The target, a nuclear transport factor 2 family protein from Dietzia, posed a problem of mixed chemistry: its site combined nonpolar side chains, exposed loop backbone and charged groups. A binder had to cover the greasy parts without stranding the polar ones away from water.

Target sequence: MPTPHGPLTADDRTDILALTSRYAHALDRHDWDQLSSVFAPNARMEFAGLPPETGPAAIAAVCARALEPLEASQHLVGSPLLETLGDSVTVSSYFHAQHVRTVDGRTALFTVAGTYDDLVERRPEGWLISLRRQSVSWQAGDPRVLG

The starting design was a helical minibinder of 71 residues: MREERRRERREELLRQLRRLKEYMEENGGDDEDNFNSFYFFFGRYLSDDDDDDDDEIFEKFRKLYEEVINE

The two are predicted to dock like this:
């Protein structure tokens, strides 16, 4: 058997939860190598309303395109619920993502809030996200910030 | 040179819009979330130069989006 079958340890839970923190910081710091490092090789990212992206490089490229033009962003992710699913773990979290840019000479904001529903798998190199599904609960602000 | 770069960006934007349209036809969705997400990732593909203001860019993008999605 290539994967251990024991129950989640406290260290496992810490490592799994760290994936989301690493994701959020990587996005806001434009650290695309760190962003790639949280995803499994064939990981699937489902941005709300868009065709999925597959693989860490494609996921990072899409995020870079969206975030690099901004003056700032801040992704806050929390309230995680973890449940085992065979040898994997599902994680459901809330996110608030703030986006900031100057529009018409004034600071403008656009907020996206919703959930990430993740499938996280144990791999030889550690816990990695194999699926992240984003759902949007609400948005507010000046949409011109986004483009 | 500058026109060639604009044409390449517009061609890529159209390619991505058609990809989105196919996705929405298969999955049955077209709402403000689809538009906002798409604008988030591709809105800058319509920037012609630094002279366009943000309202002009946004309206040009929405018009193109609606033309392609509703074909």
């Amino acid at each position: 058997m290539p994967t251990p079958h024991g129950p989640l340890t406290a260290d496992d839970r810490t490592d799994i939860l760290a994936l989301t923190s690493r994701y959020a910081h990587a996005l806001d710091r434009h650290d695309w190598d760190q962003l790639s490092s949280v995803f499994a090789p064939n990981a699937r990212m489902e941005f709300a309303g868009l065709p999925p992206e597959t693989g860490p490089a494609a996921i990072a490229a899409v995020c870079a395109r969206a975030l690099e033009p901004l003056e700032a962003s801040q992704h806050l992710v929390g309230s995680p619920l973890l449940e085992t699913l065979g040898d994997s773990v599902t994680v459901s979290s809330y996110f608030h993502a703030q986006h900031v840019r100057t529009v018409d000479g004034r600071t403008a904001l656009f907020t996206v809030a919703g959930t990430y529903d993740d499938l996280v798998e144990r791999r030889p190199e550690g816990w990695l996200i194999s699926l992240r599904r984003q759902s949007v609960s609400w948005q507010a602000g000046d949409p011109r910030v986004l483009g | 040179m500058r026109e060639e770069r604009r044409r390449e960006r517009r061609e890529e934007l159209l390619r991505q819009l058609r990809r989105l349209k196919e996705y929405m036809e298969e999955n049955g969705g077209d709402d403000e979330d689809n538009f906002n997400s798409f604008y988030f990732f591709f809105g800058r593909y319509l920037s012609d130069d630094d002279d366009d203001d943000d309202d002009e860019i946004f309206e040009k993008f929405r018009k193109l989006y609606e033309e392609v999605i509703n074909e």

All structures and outcomes here were computed, with each variant judged on its predicted interface and none measured in an assay. Every change was made in the binder and compared with the current lead, the best design up to that point.

## Trial 1: Leu20 and Phe40

The pair p.Leu20Ile + p.Phe40His worsened predicted binding. Leu20 had rested on target Leu50, and Phe40 on target Ala66, His99 and Leu146. Polar histidine may have suited that largely nonpolar patch poorly, but the variant could not be placed reliably, and neither change was tested alone.

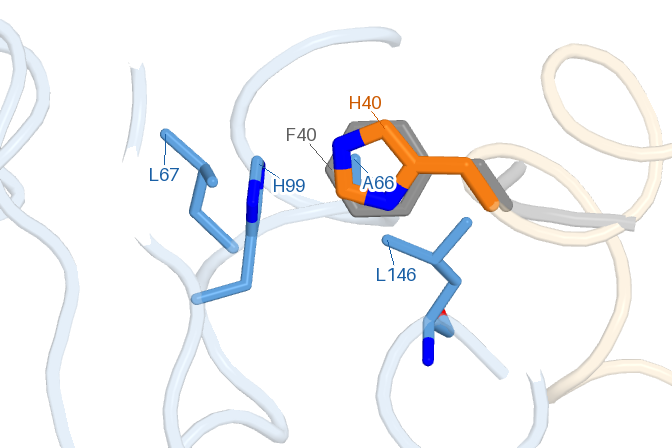
The p.Phe40His change, old side chain gray and new orange, with target Ala66, Leu67, His99 and Leu146 in blue. Dashes in these pictures mark polar contacts in a single prediction; the text counts only contacts that most of the models share.

## Trial 2: Arg19

The p.Arg19Leu variant's predicted grip was looser than before, and its placement uncertain. Arg19 had touched target Pro51, hydrogen-bonded to the Pro52 backbone and formed a salt bridge with Glu53. Leucine could supply neither polar interaction, which probably explained the loss.

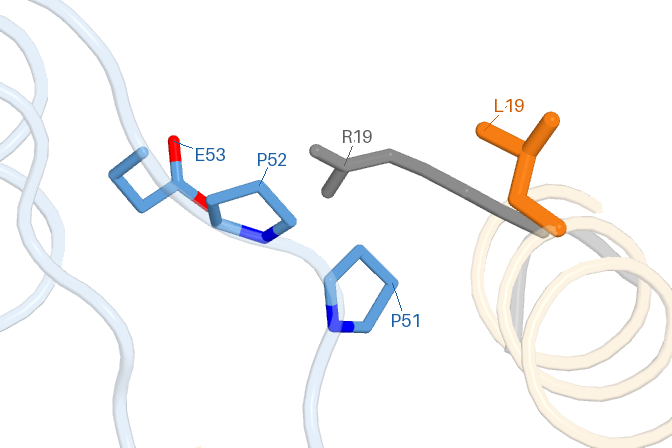
The p.Arg19Leu variant laid onto the earlier pose, near target Pro51, Pro52 and Glu53.

## Trial 3: Asn34

Once p.Asn34Leu was introduced, the modelled interaction strengthened. A hydrogen bond to the target's Gly49 backbone gave way to packing across Gly49 and Leu50. The added nonpolar contact apparently outweighed the losses, which included binder Ser37's hold on this loop. This variant became the current lead.

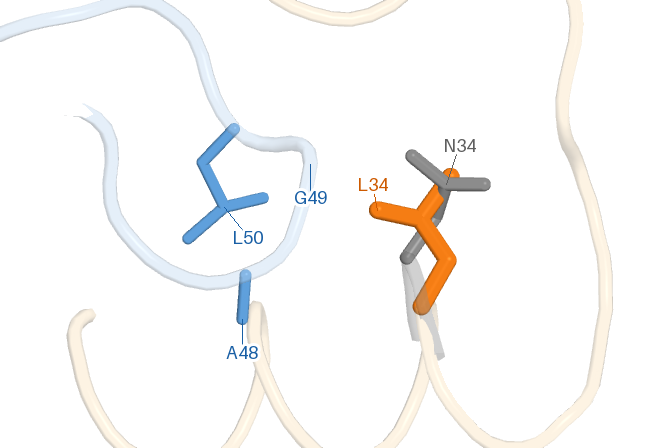
The p.Asn34Leu change beside target Ala48, Gly49 and Leu50.

## Trial 4: Tyr39

With p.Tyr39Leu, predicted binding came out far weaker than for the current lead. Tyr39 had lain against target Leu146 and Gly147. No dependable pose emerged, but the drop suggested that a branched aliphatic group could not replace the broad ring.

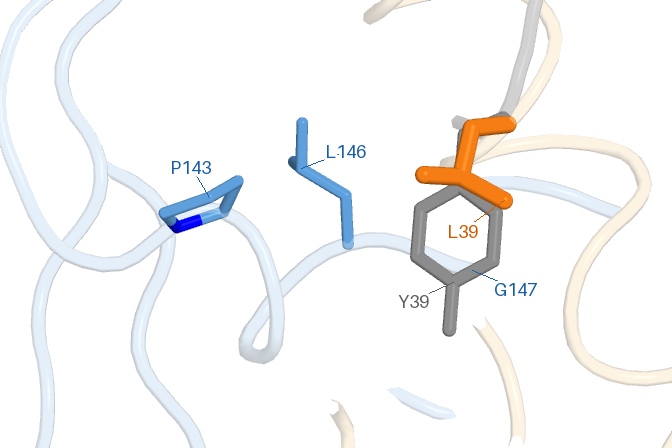
The p.Tyr39Leu variant laid onto the earlier pose, near target Pro143, Leu146 and Gly147.

## Trial 5: Asp33 and Ile57

The pair p.Asp33Leu + p.Ile57Arg improved predicted binding. Leu33 kept aspartate's contact with target Gln139, added a backbone hydrogen bond to it and reached Val136. Ile57 had lacked a steady partner, whereas Arg57 hydrogen-bonded to the target's Gly147 backbone, despite nearby target Arg101. Either change could have helped, and both were carried forward.

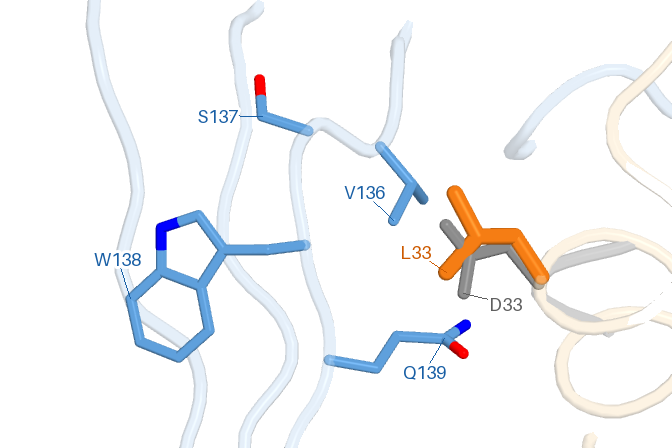
The p.Asp33Leu change beside target Val136, Ser137, Trp138 and Gln139.

## Trial 6: Phe38 and Asp54

The p.Phe38Asp + p.Asp54Tyr variant's computed grip was much looser, with no trustworthy pose. Phe38 had covered target Leu50, while Asp54 had paired with target Arg101 and touched Val103. Putting charge beside leucine and removing a salt bridge were both plausible costs.

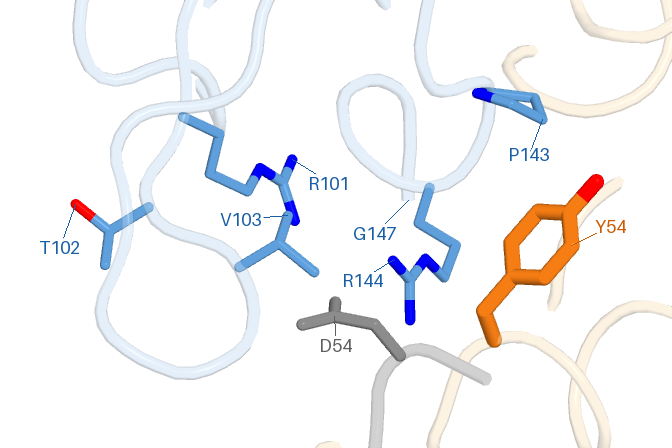
The p.Asp54Tyr change near target Arg101, Val103 and Arg144.

## Trial 7: Leu33 and Phe42

Once p.Leu33Glu + p.Phe42Met was introduced, the predicted interaction weakened sharply. Glu33 still touched target Gln139 but lost the hydrogen bond and the Val136 contact. Met42 only grazed target Glu53 and Arg65, whereas phenylalanine had packed against the arginine. Poorer packing at either position may have been responsible.

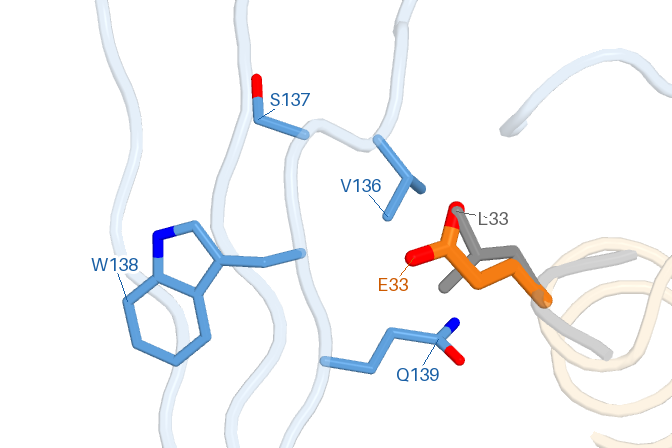
The p.Leu33Glu change beside target Val136 and Gln139.

## Trial 8: Tyr23 and Arg44

With p.Tyr23Arg + p.Arg44Lys, predicted binding about equalled that of the current lead, which stayed. Arg23 lost target Pro52 but gained a salt bridge to Glu46 and a hydrogen bond to the Gly49 backbone. Lys44 kept target Pro69 but lost Gly147, and binder Arg19 lost its salt bridge. Gains and losses may have cancelled.

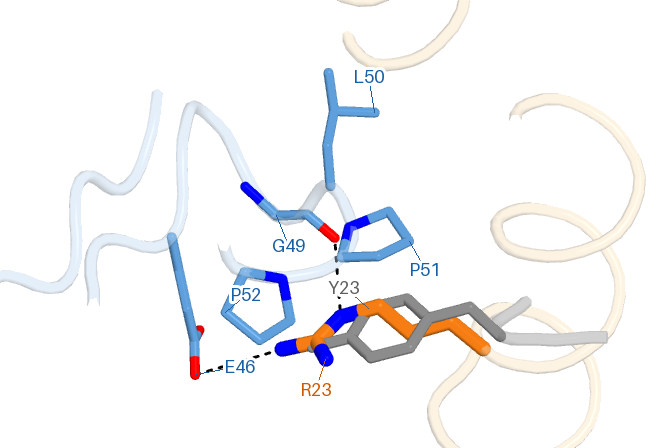
The p.Tyr23Arg change near target Glu46, Gly49, Leu50, Pro51 and Pro52.

## Trial 9: Tyr39 and Phe40

The pair p.Tyr39Ser + p.Phe40Leu worsened modelled binding. Ser39 scarcely reached target Leu146 and Gly147, and Leu40 kept target Ala66 and Leu146 but lost Leu67 and His99. The smaller side chains seemed to leave this surface underfilled.

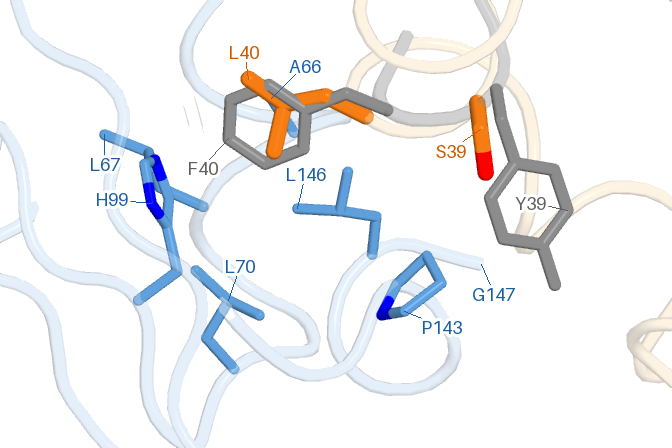
The p.Tyr39Ser + p.Phe40Leu changes near target Ala66, Leu67, His99, Leu146 and Gly147.

## Trial 10: Leu34 and Phe40

The p.Leu34Tyr + p.Phe40Met variant's predicted grip was no tighter or looser, and neither change was kept. Tyr34 touched target Gly49 but no longer Leu50. Met40 lost target Leu67 yet retained Ala66, His99 and Leu146, suggesting that a flexible nonpolar chain could stand in for the ring.

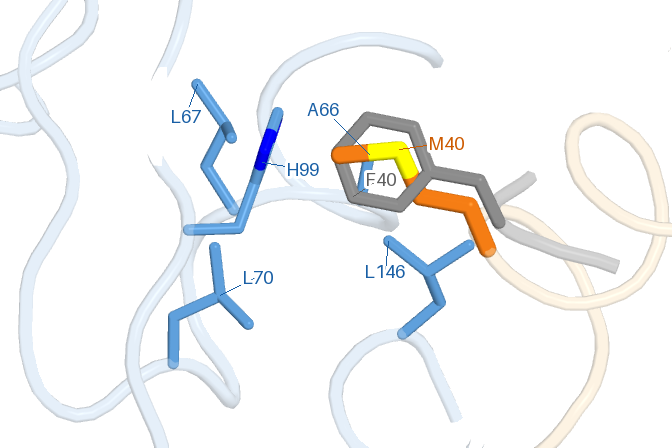
The p.Phe40Met change among target Ala66, Leu67, Leu70, His99 and Leu146.

## Trial 11: Asn36

Once p.Asn36Tyr was introduced, the computed interaction weakened. Asn36 had touched target Phe110 and hydrogen-bonded to Gln139. Tyrosine instead leaned on target Gln139 and Pro143 without that bond, so the compact amide probably fitted better.

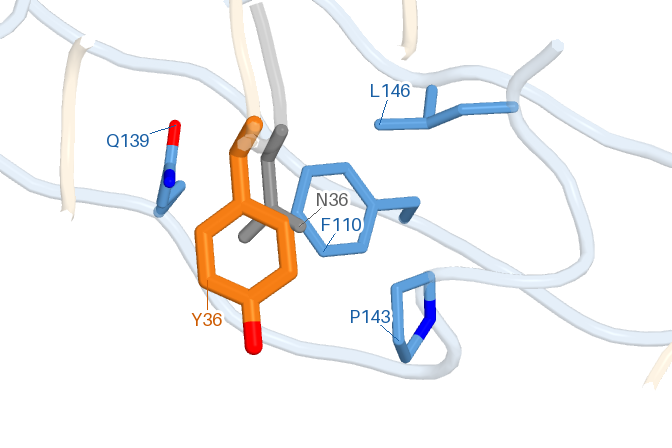
The p.Asn36Tyr change near target Phe110, Gln139, Pro143 and Leu146.

## Trial 12: Phe41 and Arg44

With p.Phe41Tyr + p.Arg44His, predicted binding came out level with the current lead, which was retained. Tyr41 preserved the ring's contacts with target Phe47, Leu50, Val62 and Ala66, though the backbone hydrogen bond to Arg65 disappeared. His44 exchanged target Pro69 and Gly147 for Arg65. Arginine again appeared replaceable at binder position 44.

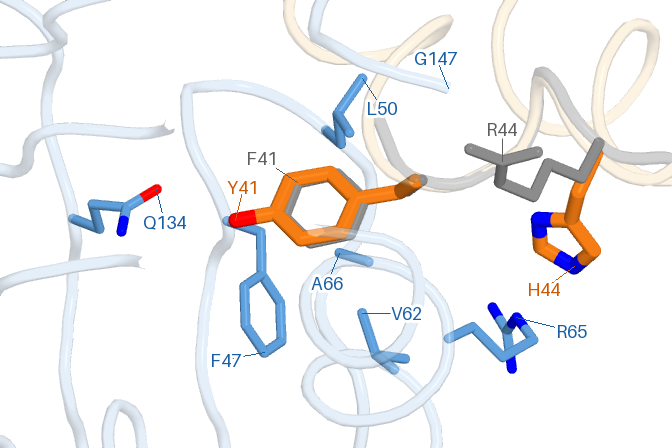
The p.Phe41Tyr + p.Arg44His changes near target Phe47, Leu50, Val62, Arg65 and Ala66.

## Trial 13: Leu34 and Asp55

The pair p.Leu34Asn + p.Asp55Leu greatly improved predicted binding, giving a new current lead. Asn34 gave up its predecessor's packing and regained the hydrogen bond to the target's Gly49 backbone, while binder Leu33 settled onto target Ala48 and Gly49. Leu55 merely brushed target Arg144, aspartate's former salt-bridge partner.

Leucine had beaten asparagine at position 34 in trial 3, before Leu33 was present. Perhaps a neighbor able to cover the loop made the hydrogen bond the better choice, though this pair alone could not assign credit.

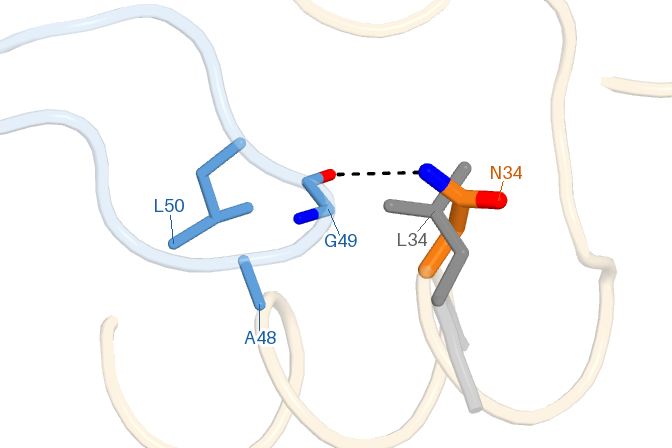
The p.Leu34Asn change beside target Ala48, Gly49 and Leu50.

## Trial 14: Glu32

The p.Glu32Phe variant's modelled grip was looser than before. Both side chains only skimmed target Gln139, and binder Tyr45 gained a hydrogen bond to target Arg65. The contacts did not explain the decline.

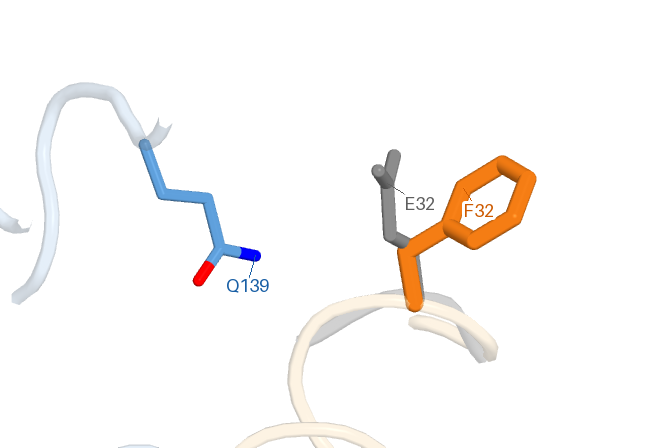
The p.Glu32Phe change near target Gln139.

## Trial 15: Leu55 and Glu66

Once p.Leu55Asp + p.Glu66Lys was introduced, the predicted interaction persisted essentially unaltered, and the current lead stayed. Asp55 recovered its salt bridge with target Arg144 but sat near the like-charged target Asp104. Binder position 66 made no steady contact in either form. This hinted that Leu55 had contributed little in trial 13.

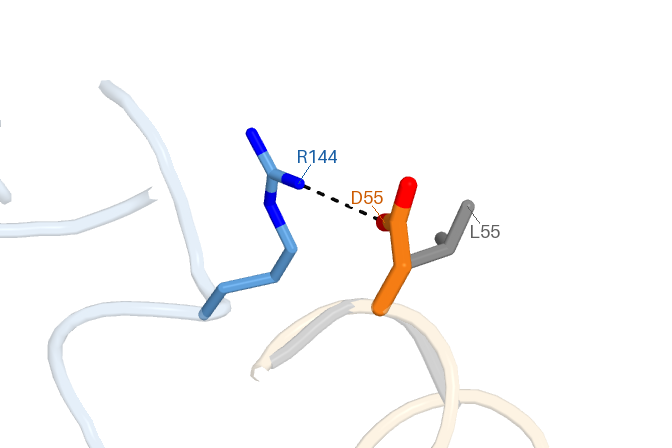
The p.Leu55Asp change beside target Arg144.

## Trial 16: Phe40 and Arg44

With p.Phe40Asp + p.Arg44Tyr, predicted binding came out far weaker, and the pose was unresolved. Phe40 had nestled among target Ala66, Leu67, Leu70, His99 and Leu146, while Arg44 had met target Pro69 and Gly147. Burying a carboxylate seemed the likelier cost, although the tyrosine could also have hurt.

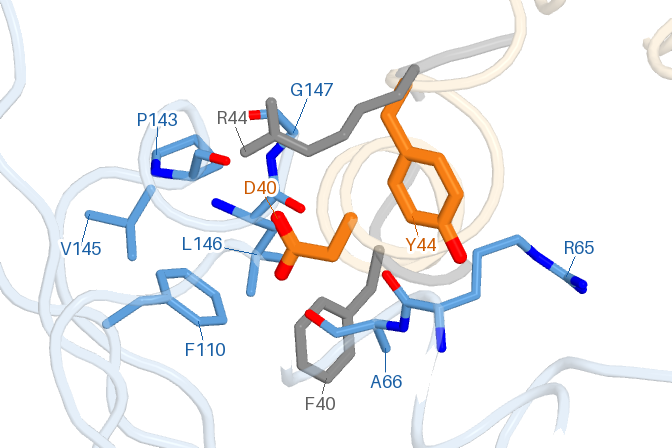
The p.Phe40Asp + p.Arg44Tyr variant laid onto the earlier pose, near target Arg65, Ala66, Leu146 and Gly147.

## Trial 17: Ser37 and Phe40

The pair p.Ser37Ile + p.Phe40Trp greatly worsened predicted binding. Ile37 touched target Gly49 and Leu50 but lacked serine's hydrogen bond to the Ala48 backbone. Trp40 hydrogen-bonded to the target's Ala66 backbone yet lost Leu67 and Leu70. Extra bulk may have shifted the binder, since its Arg19 also lost target Pro51 and Pro52.

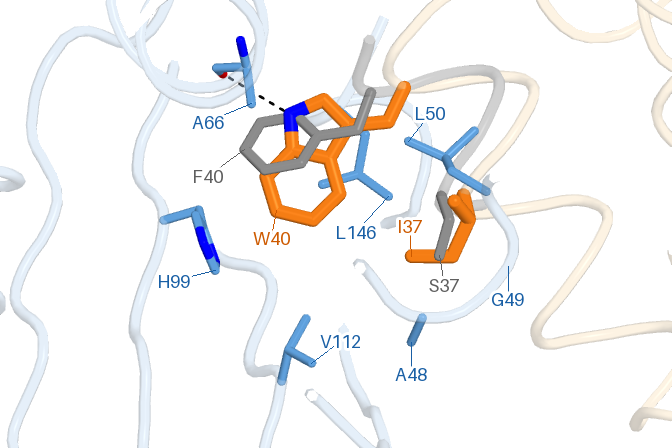
The p.Ser37Ile + p.Phe40Trp changes near target Ala48, Gly49, Leu50, Ala66, His99 and Leu146.

## What the predictions favored

The best design overall came from trial 13 and bound far better than the start in prediction. With Asn34 restored, its net changes were p.Asp33Leu + p.Asp55Leu + p.Ile57Arg.

Final sequence: MREERRRERREELLRQLRRLKEYMEENGGDDELNFNSFYFFFGRYLSDDDDDDDLERFEKFRKLYEEVINE

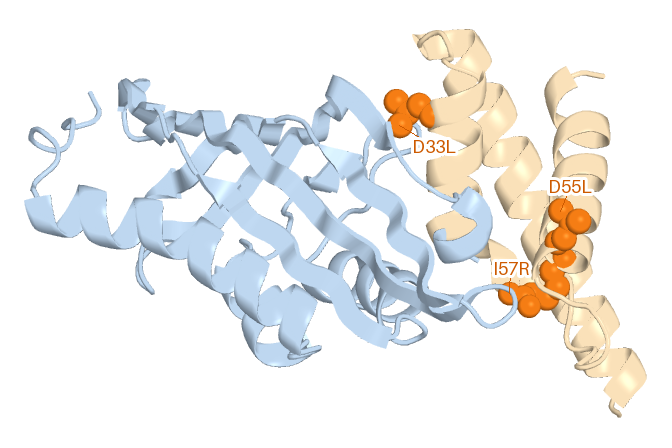
The final complex, target pale blue and binder pale orange, with side chains that differ from the start as orange spheres.

The predictions favored a nonpolar face on the binder's second helix: Leu33 against target Val136, aromatic rings at 38, 39, 41 and 42, and phenylalanine, or possibly methionine, at 40. Around that face they favored small polar residues, with Ser37 and Asn34 (when beside Leu33) bonding to target loop backbone, and a compact Asn36. At the edges, binder Arg19, Asp54 and Arg57 met target Glu53, Arg101 and the Gly147 backbone, respectively. Binder positions 23, 44 and 55 appeared more forgiving.

Single changes argued against leucine at 19 or 39, phenylalanine at 32 and tyrosine at 36. Paired changes suggested, less certainly, avoiding acidic residues at 33, 38 or 40, loss of the acid at 54, extra bulk at 37, and histidine, leucine or tryptophan at 40.